# Fitting a minibinder to an acidic face of a pectinesterase inhibitor domain

A protein surface crowded with aspartate and glutamate is awkward to bind. Its carboxylates are well solvated, so a binder must replace the water it displaces with well-placed charges or hydrogen bonds. The site here, on a pectinesterase inhibitor domain-containing protein from Nelumbo nucifera, posed that problem across a mostly helical face.

Target sequence: MVMAICLTLVPDQAWAVSNLLSVDHPGGGGIPDLIKETCQHAVYTDLCIQTMELEPDSAKSDIKSLASIALKIAASNGTYISDYIRRLIQTTADPYLQQCLTDCSENYIDAIDQLEDSISALESRGYSDINHWVTGAMNEIESCEEGFKEVPGHTSLLSDKNALFTKLCSNALAIANYLAGRRE

Starting minibinder, 92 residues: DEGLSPEEKQARRREKRRKRRQYRIRKMMLQLGLAETLATGDDPELAAEYRAQLEELDEDADYDLPAILAELKAADPGFPAEHLEYFEKVVR

This is the structural model for those sequences.
Amino acid sequence: MVMAICLTLVPDQAWAVSNLLSVDHPGGGGIPDLIKETCQHAVYTDLCIQTMELEPDSAKSDIKSLASIALKIAASNGTYISDYIRRLIQTTADPYLQQCLTDCSENYIDAIDQLEDSISALESRGYSDINHWVTGAMNEIESCEEGFKEVPGHTSLLSDKNALFTKLCSNALAIANYLAGRRE
Amino acid sequence: DEGLSPEEKQARRREKRRKRRQYRIRKMMLQLGLAETLATGDDPELAAEYRAQLEELDEDADYDLPAILAELKAADPGFPAEHLEYFEKVVR
Repeated sequence: MVMAICLTLVPDQAWAVSNLLSVDHPGGGGIPDLIKETCQHAVYTDLCIQTMELEPDSAKSDIKSLASIALKIAASNGTYISDYIRRLIQTTADPYLQQCLTDCSENYIDAIDQLEDSISALESRGYSDINHWVTGAMNEIESCEEGFKEVPGHTSLLSDKNALFTKLCSNALAIANYLAGRRE
Repeated sequence: DEGLSPEEKQARRREKRRKRRQYRIRKMMLQLGLAETLATGDDPELAAEYRAQLEELDEDADYDLPAILAELKAADPGFPAEHLEYFEKVVR
């Protein structure tokens, strides 16, 4: 078996050429391969990448750390929205909107608690618990959004905020599921 | 509390939220009924009944809101239809 031709044209060279062509300096930026691979499994890929850019590279050493970031950013976003709702309640005179906003406040408090339980479960490798908690958090915000349909005139005050929170949860869930699928 | 499964914790949260919401809906019924009755000004007995029920509210009670709404409709035929439409949706 003569290996002279193997030095020039076999799959190893095709692999090397493909990897070199994957180097993306123009317009790509310096996003690590780990983030790109992980965020491919997220439902909202660009949001996933933006989420990871909020943390230093030392905090992004593995898929588990990326899952933790996704959960923590969702919880932080939920906390901001909870504070925003509290302010709306103080300035809203319409009793229908006050009742709906109070329901939403309770939904966000419970959703944040569930995301914090997810973060704790991530440390103990309780991946089915993470799924349960994050799905529960998303259901809480769905209930908040549905509540505005009961308000006369169908006023929707939180739709953009609810959508962002839900997308952050959806990405965190997708990353946690990806992490769970890789363990033995 | 800390020995509870995720499902048990969620069930507890949902039950506490359900009771708080029942209390708020009941209170809202009474406050709107009282406000309408006072604005009309010709039924002091109904106004006194609304005030008495507001004083009896209990955050820990388990209110049967559909039954309470039916009693409200019978006791206050003048209760505004816009409010009734809302309450019929939310007490289901």

The binder's first helix presented a row of arginines to the target's acidic residues, while its fourth helix met target Tyr96 and Glu150. Each variant was made from the best design so far, called the parent, and compared with it. Every structure and every gain, loss or tie described here was computed, not measured.

## 1. Asp76 to His

Binder Asp76, in a loop, had no lasting contact with the target. With histidine there, predicted binding was weaker, and the parent was kept. The variant could not be placed reliably on the target, and the contacts offer no explanation.

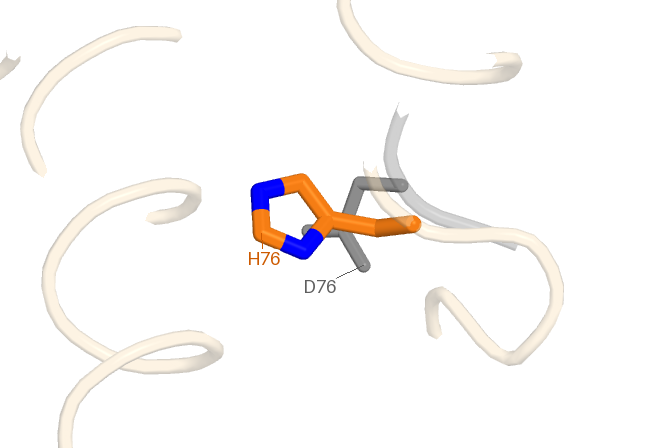
Asp76 to His, with no target residue near enough to draw; close-ups show the old side chain gray, the new one orange and target residues blue. Dashes in these pictures mark polar contacts in a single prediction; the description keeps to bonds found in a majority of the models.

## 2. Gln10 to Met and Gln31 to Glu

In the first helix, binder Gln10 hydrogen-bonded to target Gln114 and His132 and lay against the histidine, while Gln31 made no regular contact. Computed binding went up, and this variant became the parent.

Met10 packed against target Asp110 and Gln114, while Glu31 stayed clear. Binder Pro6 lost its contact with target His132, Lys9 its contact with Trp133, and Arg13 its salt bridge to Asp117. This end of the helix seems to have resettled, but the comparison could not say which substitution helped.

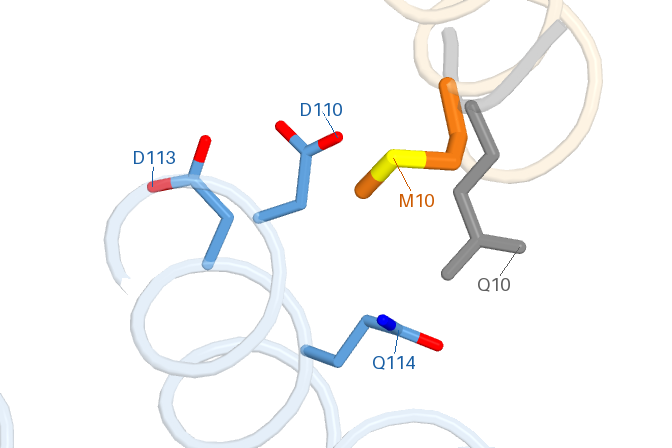
Gln10 to Met beside target Asp110, Asp113 and Gln114, with the old binder overlaid on the new pose.

## 3. His83 to Val

Binder His83, in the fourth helix, hydrogen-bonded to target Tyr96. Valine was predicted to destabilize the complex severely and was rejected. No dependable binding pose emerged. Valine has neither a ring nor a polar side-chain group, so it probably could not engage the tyrosine as histidine had.

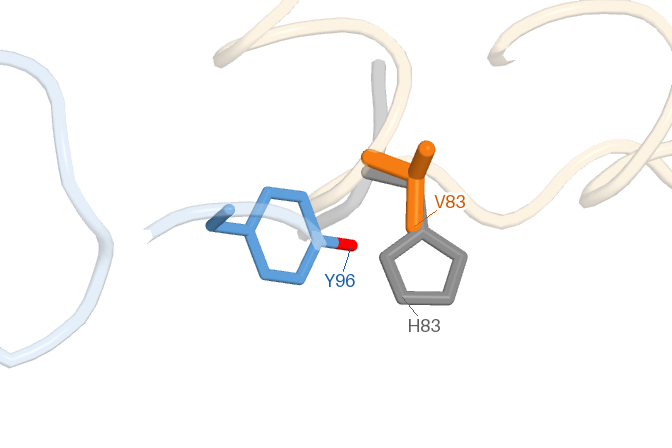
His83 to Val beside target Tyr96.

## 4. Ile25 to Phe and Met28 to Leu

Along the first helix, binder Ile25 grazed target Gln99, and Met28 rested on Pro95 and Tyr96. Predicted binding was essentially unchanged, so the parent stayed.

Phe25 packed against Gln99 and Leu28 against Tyr96 and Gln99, but binder Arg24 lost its salt bridge to target Glu106. The new packing may have offset that loss.

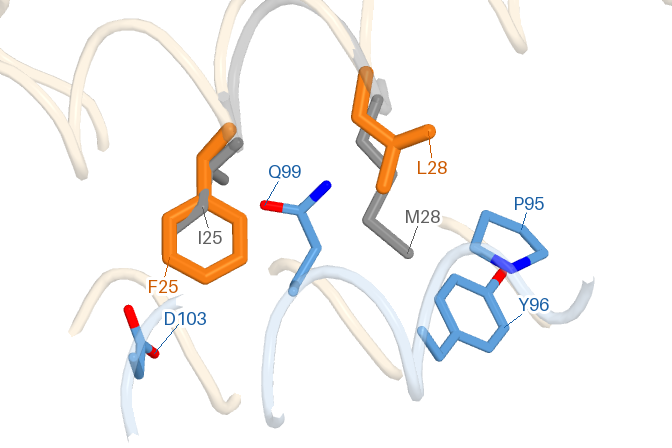
Met28 to Leu and Ile25 to Phe near target Pro95, Tyr96, Gln99 and Asp103.

## 5. Arg17 to Gln and Tyr86 to Ala

Binder Arg17, midway along the first helix, formed salt bridges with target Asp110 and Glu140 and leaned on Glu106. Tyr86, in the fourth helix, packed against target Tyr96 and Glu150. The variant was predicted to bind far more weakly and was dropped.

Its position on the target was uncertain. Glutamine lacks the charge and alanine the ring, so either loss could have been responsible.

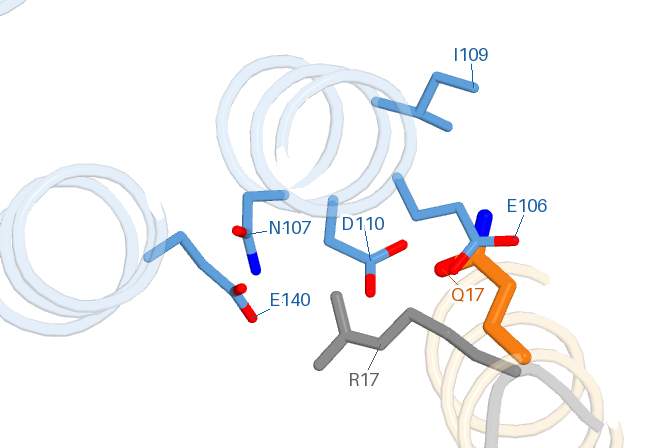
Arg17 to Gln near target Glu106, Asn107, Ile109, Asp110 and Glu140, with the variant overlaid on the parent's pose.

## 6. Ala35 to Glu

Binder Ala35, late in the first helix, had no persistent target contact. Glutamate made predicted binding much stronger and was carried forward.

Glu35 did not engage the target either, although binder Arg13 gained packing against target Asp113. An indirect effect on the highly charged helix is possible, but the contacts do not account for so large a gain.

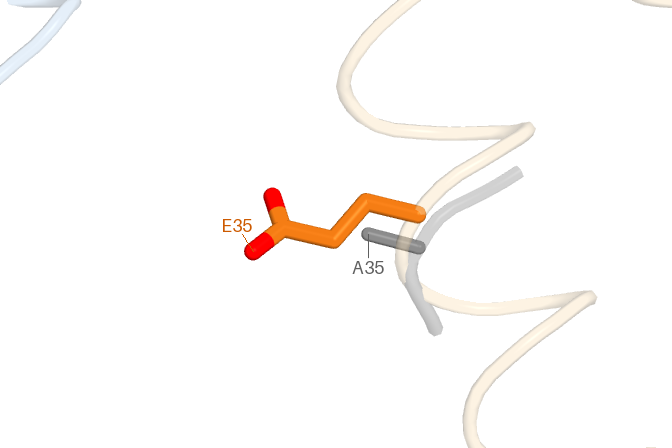
Ala35 to Glu, with no target residue close enough to show.

## 7. Arg24 to Tyr

From the first helix, binder Arg24 formed salt bridges with target Asp103 and Glu106, hydrogen-bonded to Gln99 and packed against Thr102. Tyrosine was expected to hurt badly and was not kept.

The model found no convincing arrangement for this complex. Arginine's charged guanidinium group can serve several acceptors at once, which a neutral phenol probably could not match.

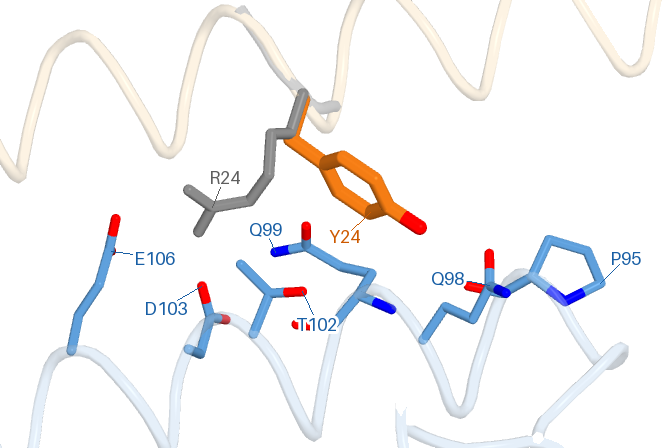
Arg24 to Tyr among target Pro95, Gln98, Gln99, Thr102, Asp103 and Glu106, with the variant superposed on the parent's pose.

## 8. Pro66 to Ala

Binder Pro66 sat in the third helix, away from the interface. Alanine left computed binding about level, and the parent was retained. The new residue also lay clear of the target, suggesting that proline's rigidity mattered little here.

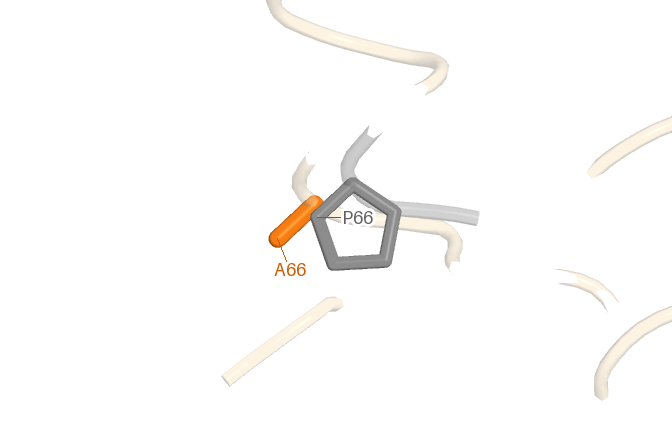
Pro66 to Ala, with no target residue within drawing range.

## 9. Arg13 to Ile and Ile25 to Gln

Binder Arg13 formed salt bridges with target Asp110 and Asp113 and packed against the latter, whereas Ile25 only brushed Gln99. Computed binding went down sharply, and both substitutions were discarded.

No trustworthy pose was obtained. Leaving the aspartates facing a hydrocarbon side chain seems the likelier cause, although Gln25 may have contributed.

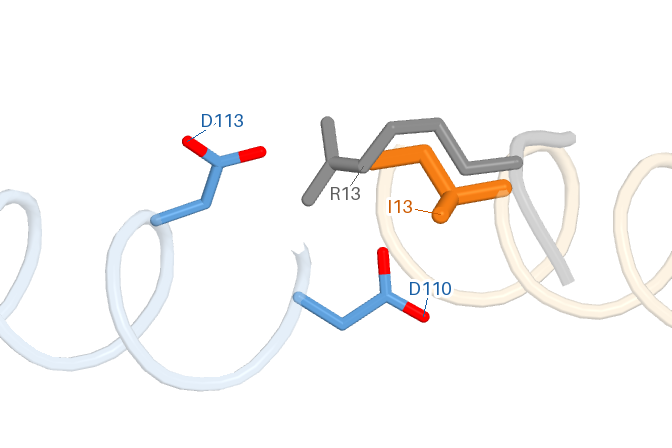
Arg13 to Ile beside target Asp110 and Asp113.

## 10. Arg17 to Asn and Arg21 to Thr

Binder Arg17 bridged target Asp110 and Glu140 and lay along Glu106. A helical turn later, Arg21 packed against target Asp103 and formed a salt bridge with it. The pair of substitutions was predicted to destabilize the complex greatly, so the parent stood.

The binding mode was left unresolved. Both replacements are short and neutral, and probably could neither reach the carboxylates nor balance their charge.

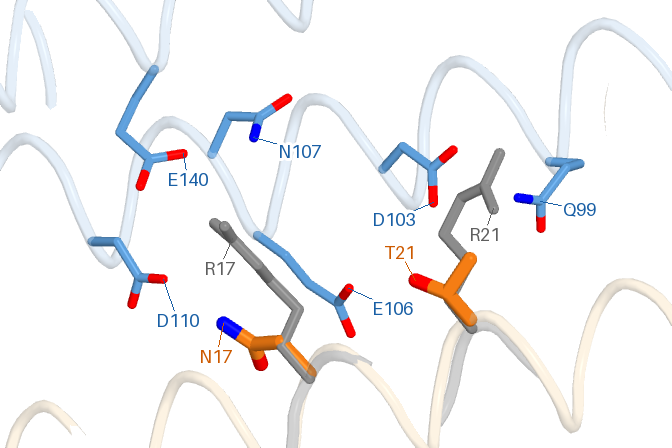
Arg17 to Asn and Arg21 to Thr near target Gln99, Asp103, Glu106, Asn107, Asp110 and Glu140, with the variant overlaid on the parent's pose.

## 11. Met10 to Gln

This substitution restored the starting residue where binder Met10 packed against target Asp110 and Gln114. It made no clear difference to predicted binding, and methionine stayed.

Gln10 hydrogen-bonded to Gln114 and rested against target Trp133, apparently an even trade. This hints that Glu31 contributed to the gain in variant 2, though the parent had since acquired Glu35.

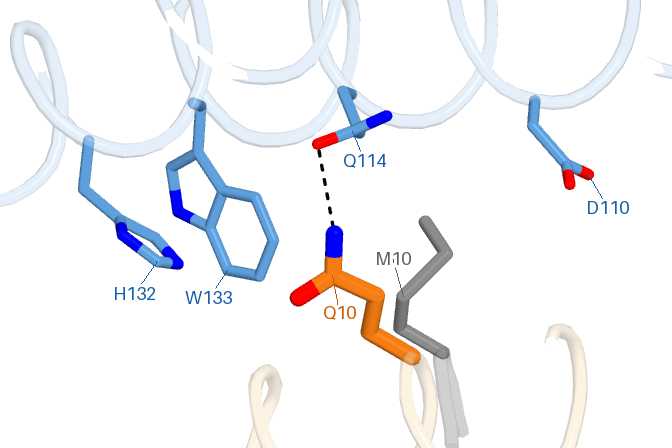
Met10 to Gln near target Asp110, Gln114, His132 and Trp133.

## 12. Met10 to Lys and His83 to Asp

Binder Met10 lay against target Asp110 and Gln114, while His83 both packed against and hydrogen-bonded to target Tyr96. Predicted binding was far weaker, and the variant was set aside.

It could not be positioned with confidence. Asp83 removed the ring and brought negative charge toward an acidic target. Given the result with valine, it is the likelier culprit, but Lys10 was never tested alone.

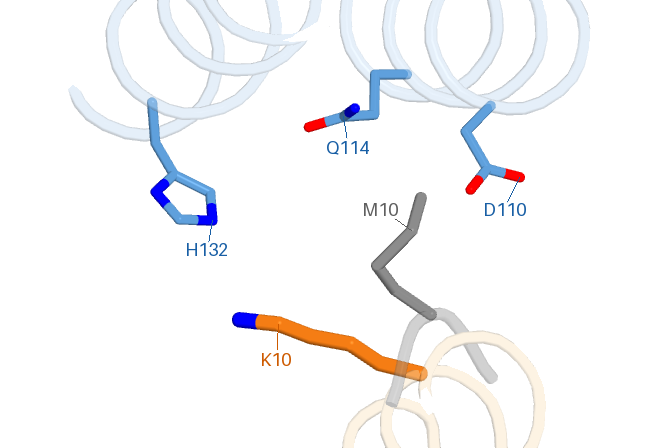
Met10 to Lys near target Asp110, Gln114 and His132, with the variant superposed on the parent's pose.

## 13. Arg21 to Tyr and Tyr86 to Phe

Binder Arg21 paired with target Asp103, and Tyr86 rested on target Tyr96 and Glu150. Together the substitutions were expected to hurt considerably, and neither was adopted.

The modelled placement was unreliable. Phenylalanine kept the ring at position 86, which points toward the lost charge at position 21, though the missing hydroxyl may also have mattered.

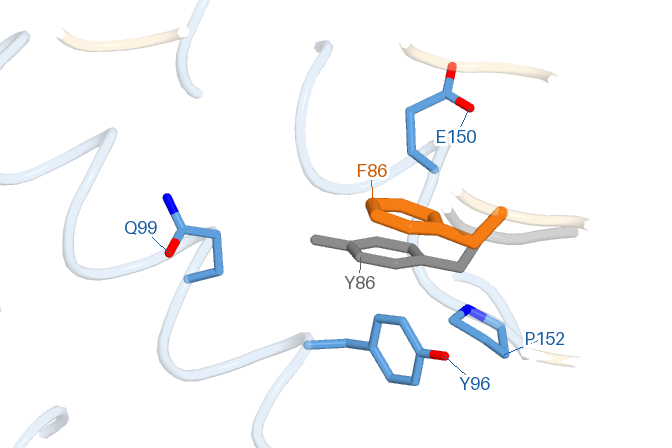
Tyr86 to Phe near target Tyr96, Gln99, Glu150 and Pro152.

## 14. Leu32 to Phe and Arg51 to Gln

Binder Leu32, in the first helix, just skimmed target Pro95 and Tyr96. Arg51, in the second helix, had no consistent target contact. The variant was predicted to bind more tightly and replaced the parent.

Phe32 packed against both Pro95 and Tyr96, binder Met28 shifted from Pro95 to Gln99, and Gln51 remained outside the interface. Aromatic rings pack well on proline and tyrosine, so Phe32 plausibly helped, although its effect was not separated from that of Gln51.

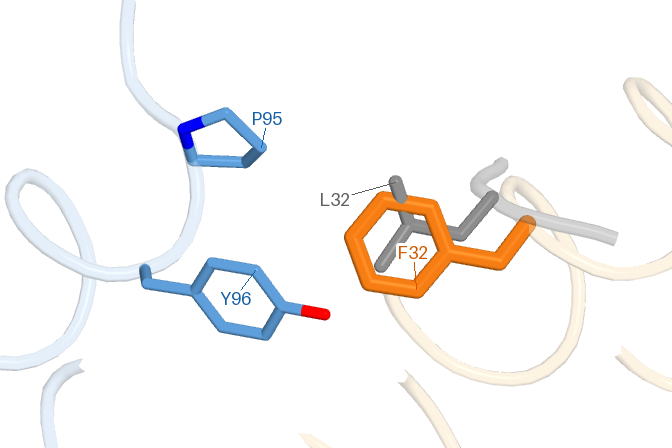
Leu32 to Phe beside target Pro95 and Tyr96.

## 15. Arg21 to Trp

Binder Arg21 lay against target Asp103 and formed a salt bridge with it. With tryptophan, computed binding went down, and the parent was kept.

Trp21 made only glancing contact with Gln99 and Asp103. Binder Ile25 gained packing on Gln99, but Arg14 lost a salt bridge to target Glu140. Bulk seemed a poor exchange for charge, consistent with the variants carrying threonine or tyrosine here.

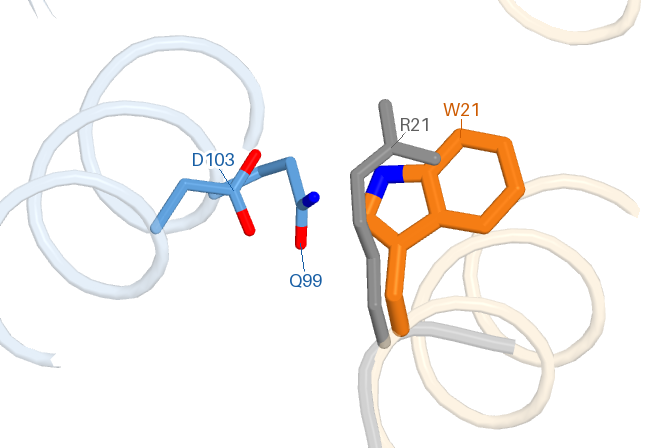
Arg21 to Trp beside target Gln99 and Asp103.

## What this target wants from a binder

The best design was variant 14, carrying Met10, Glu31, Phe32, Glu35 and Gln51. It had a confidently modelled interface and was predicted to bind far more tightly than the starting design.

Final sequence: DEGLSPEEKMARRREKRRKRRQYRIRKMMLEFGLEETLATGDDPELAAEYQAQLEELDEDADYDLPAILAELKAADPGFPAEHLEYFEKVVR

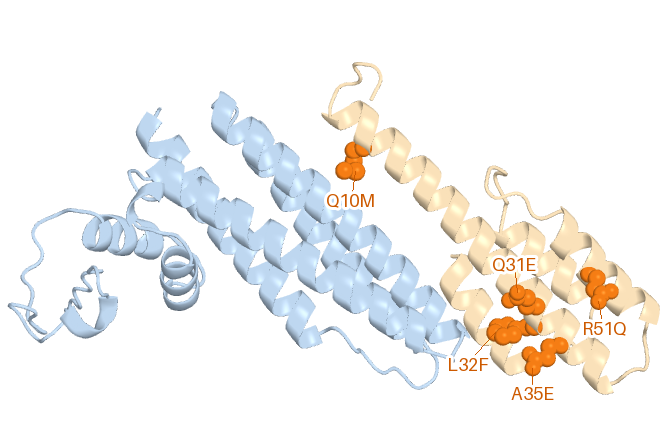
The final complex, with the target pale blue, the binder pale orange and side chains that differ from the start as orange spheres.

The predictions favored long, positively charged side chains along the acidic face. Binder Arg13, Arg14, Arg17, Arg20, Arg21 and Arg24 together paired with target Asp103, Glu106, Asp110, Asp113 and Glu140. Single substitutions supported the roles of Arg21 and Arg24 directly. Arg13 and Arg17 were changed only alongside other residues, and Arg14 and Arg20 were untested.

Around target Pro95 and Tyr96, the favored chemistry was nonpolar and aromatic packing from binder Met28, Phe32 and Tyr86, with His83 adding a hydrogen bond. Binder position 10 accepted methionine or glutamine. Outside the interface, glutamate at position 35 gave a large computed gain, while histidine in place of Asp76 was unfavorable, so such positions also deserve testing.

The predictions argued against trading the interface arginines for neutral side chains, whether small or aromatic, and against replacing His83 with a residue unable to reproduce its contact with Tyr96.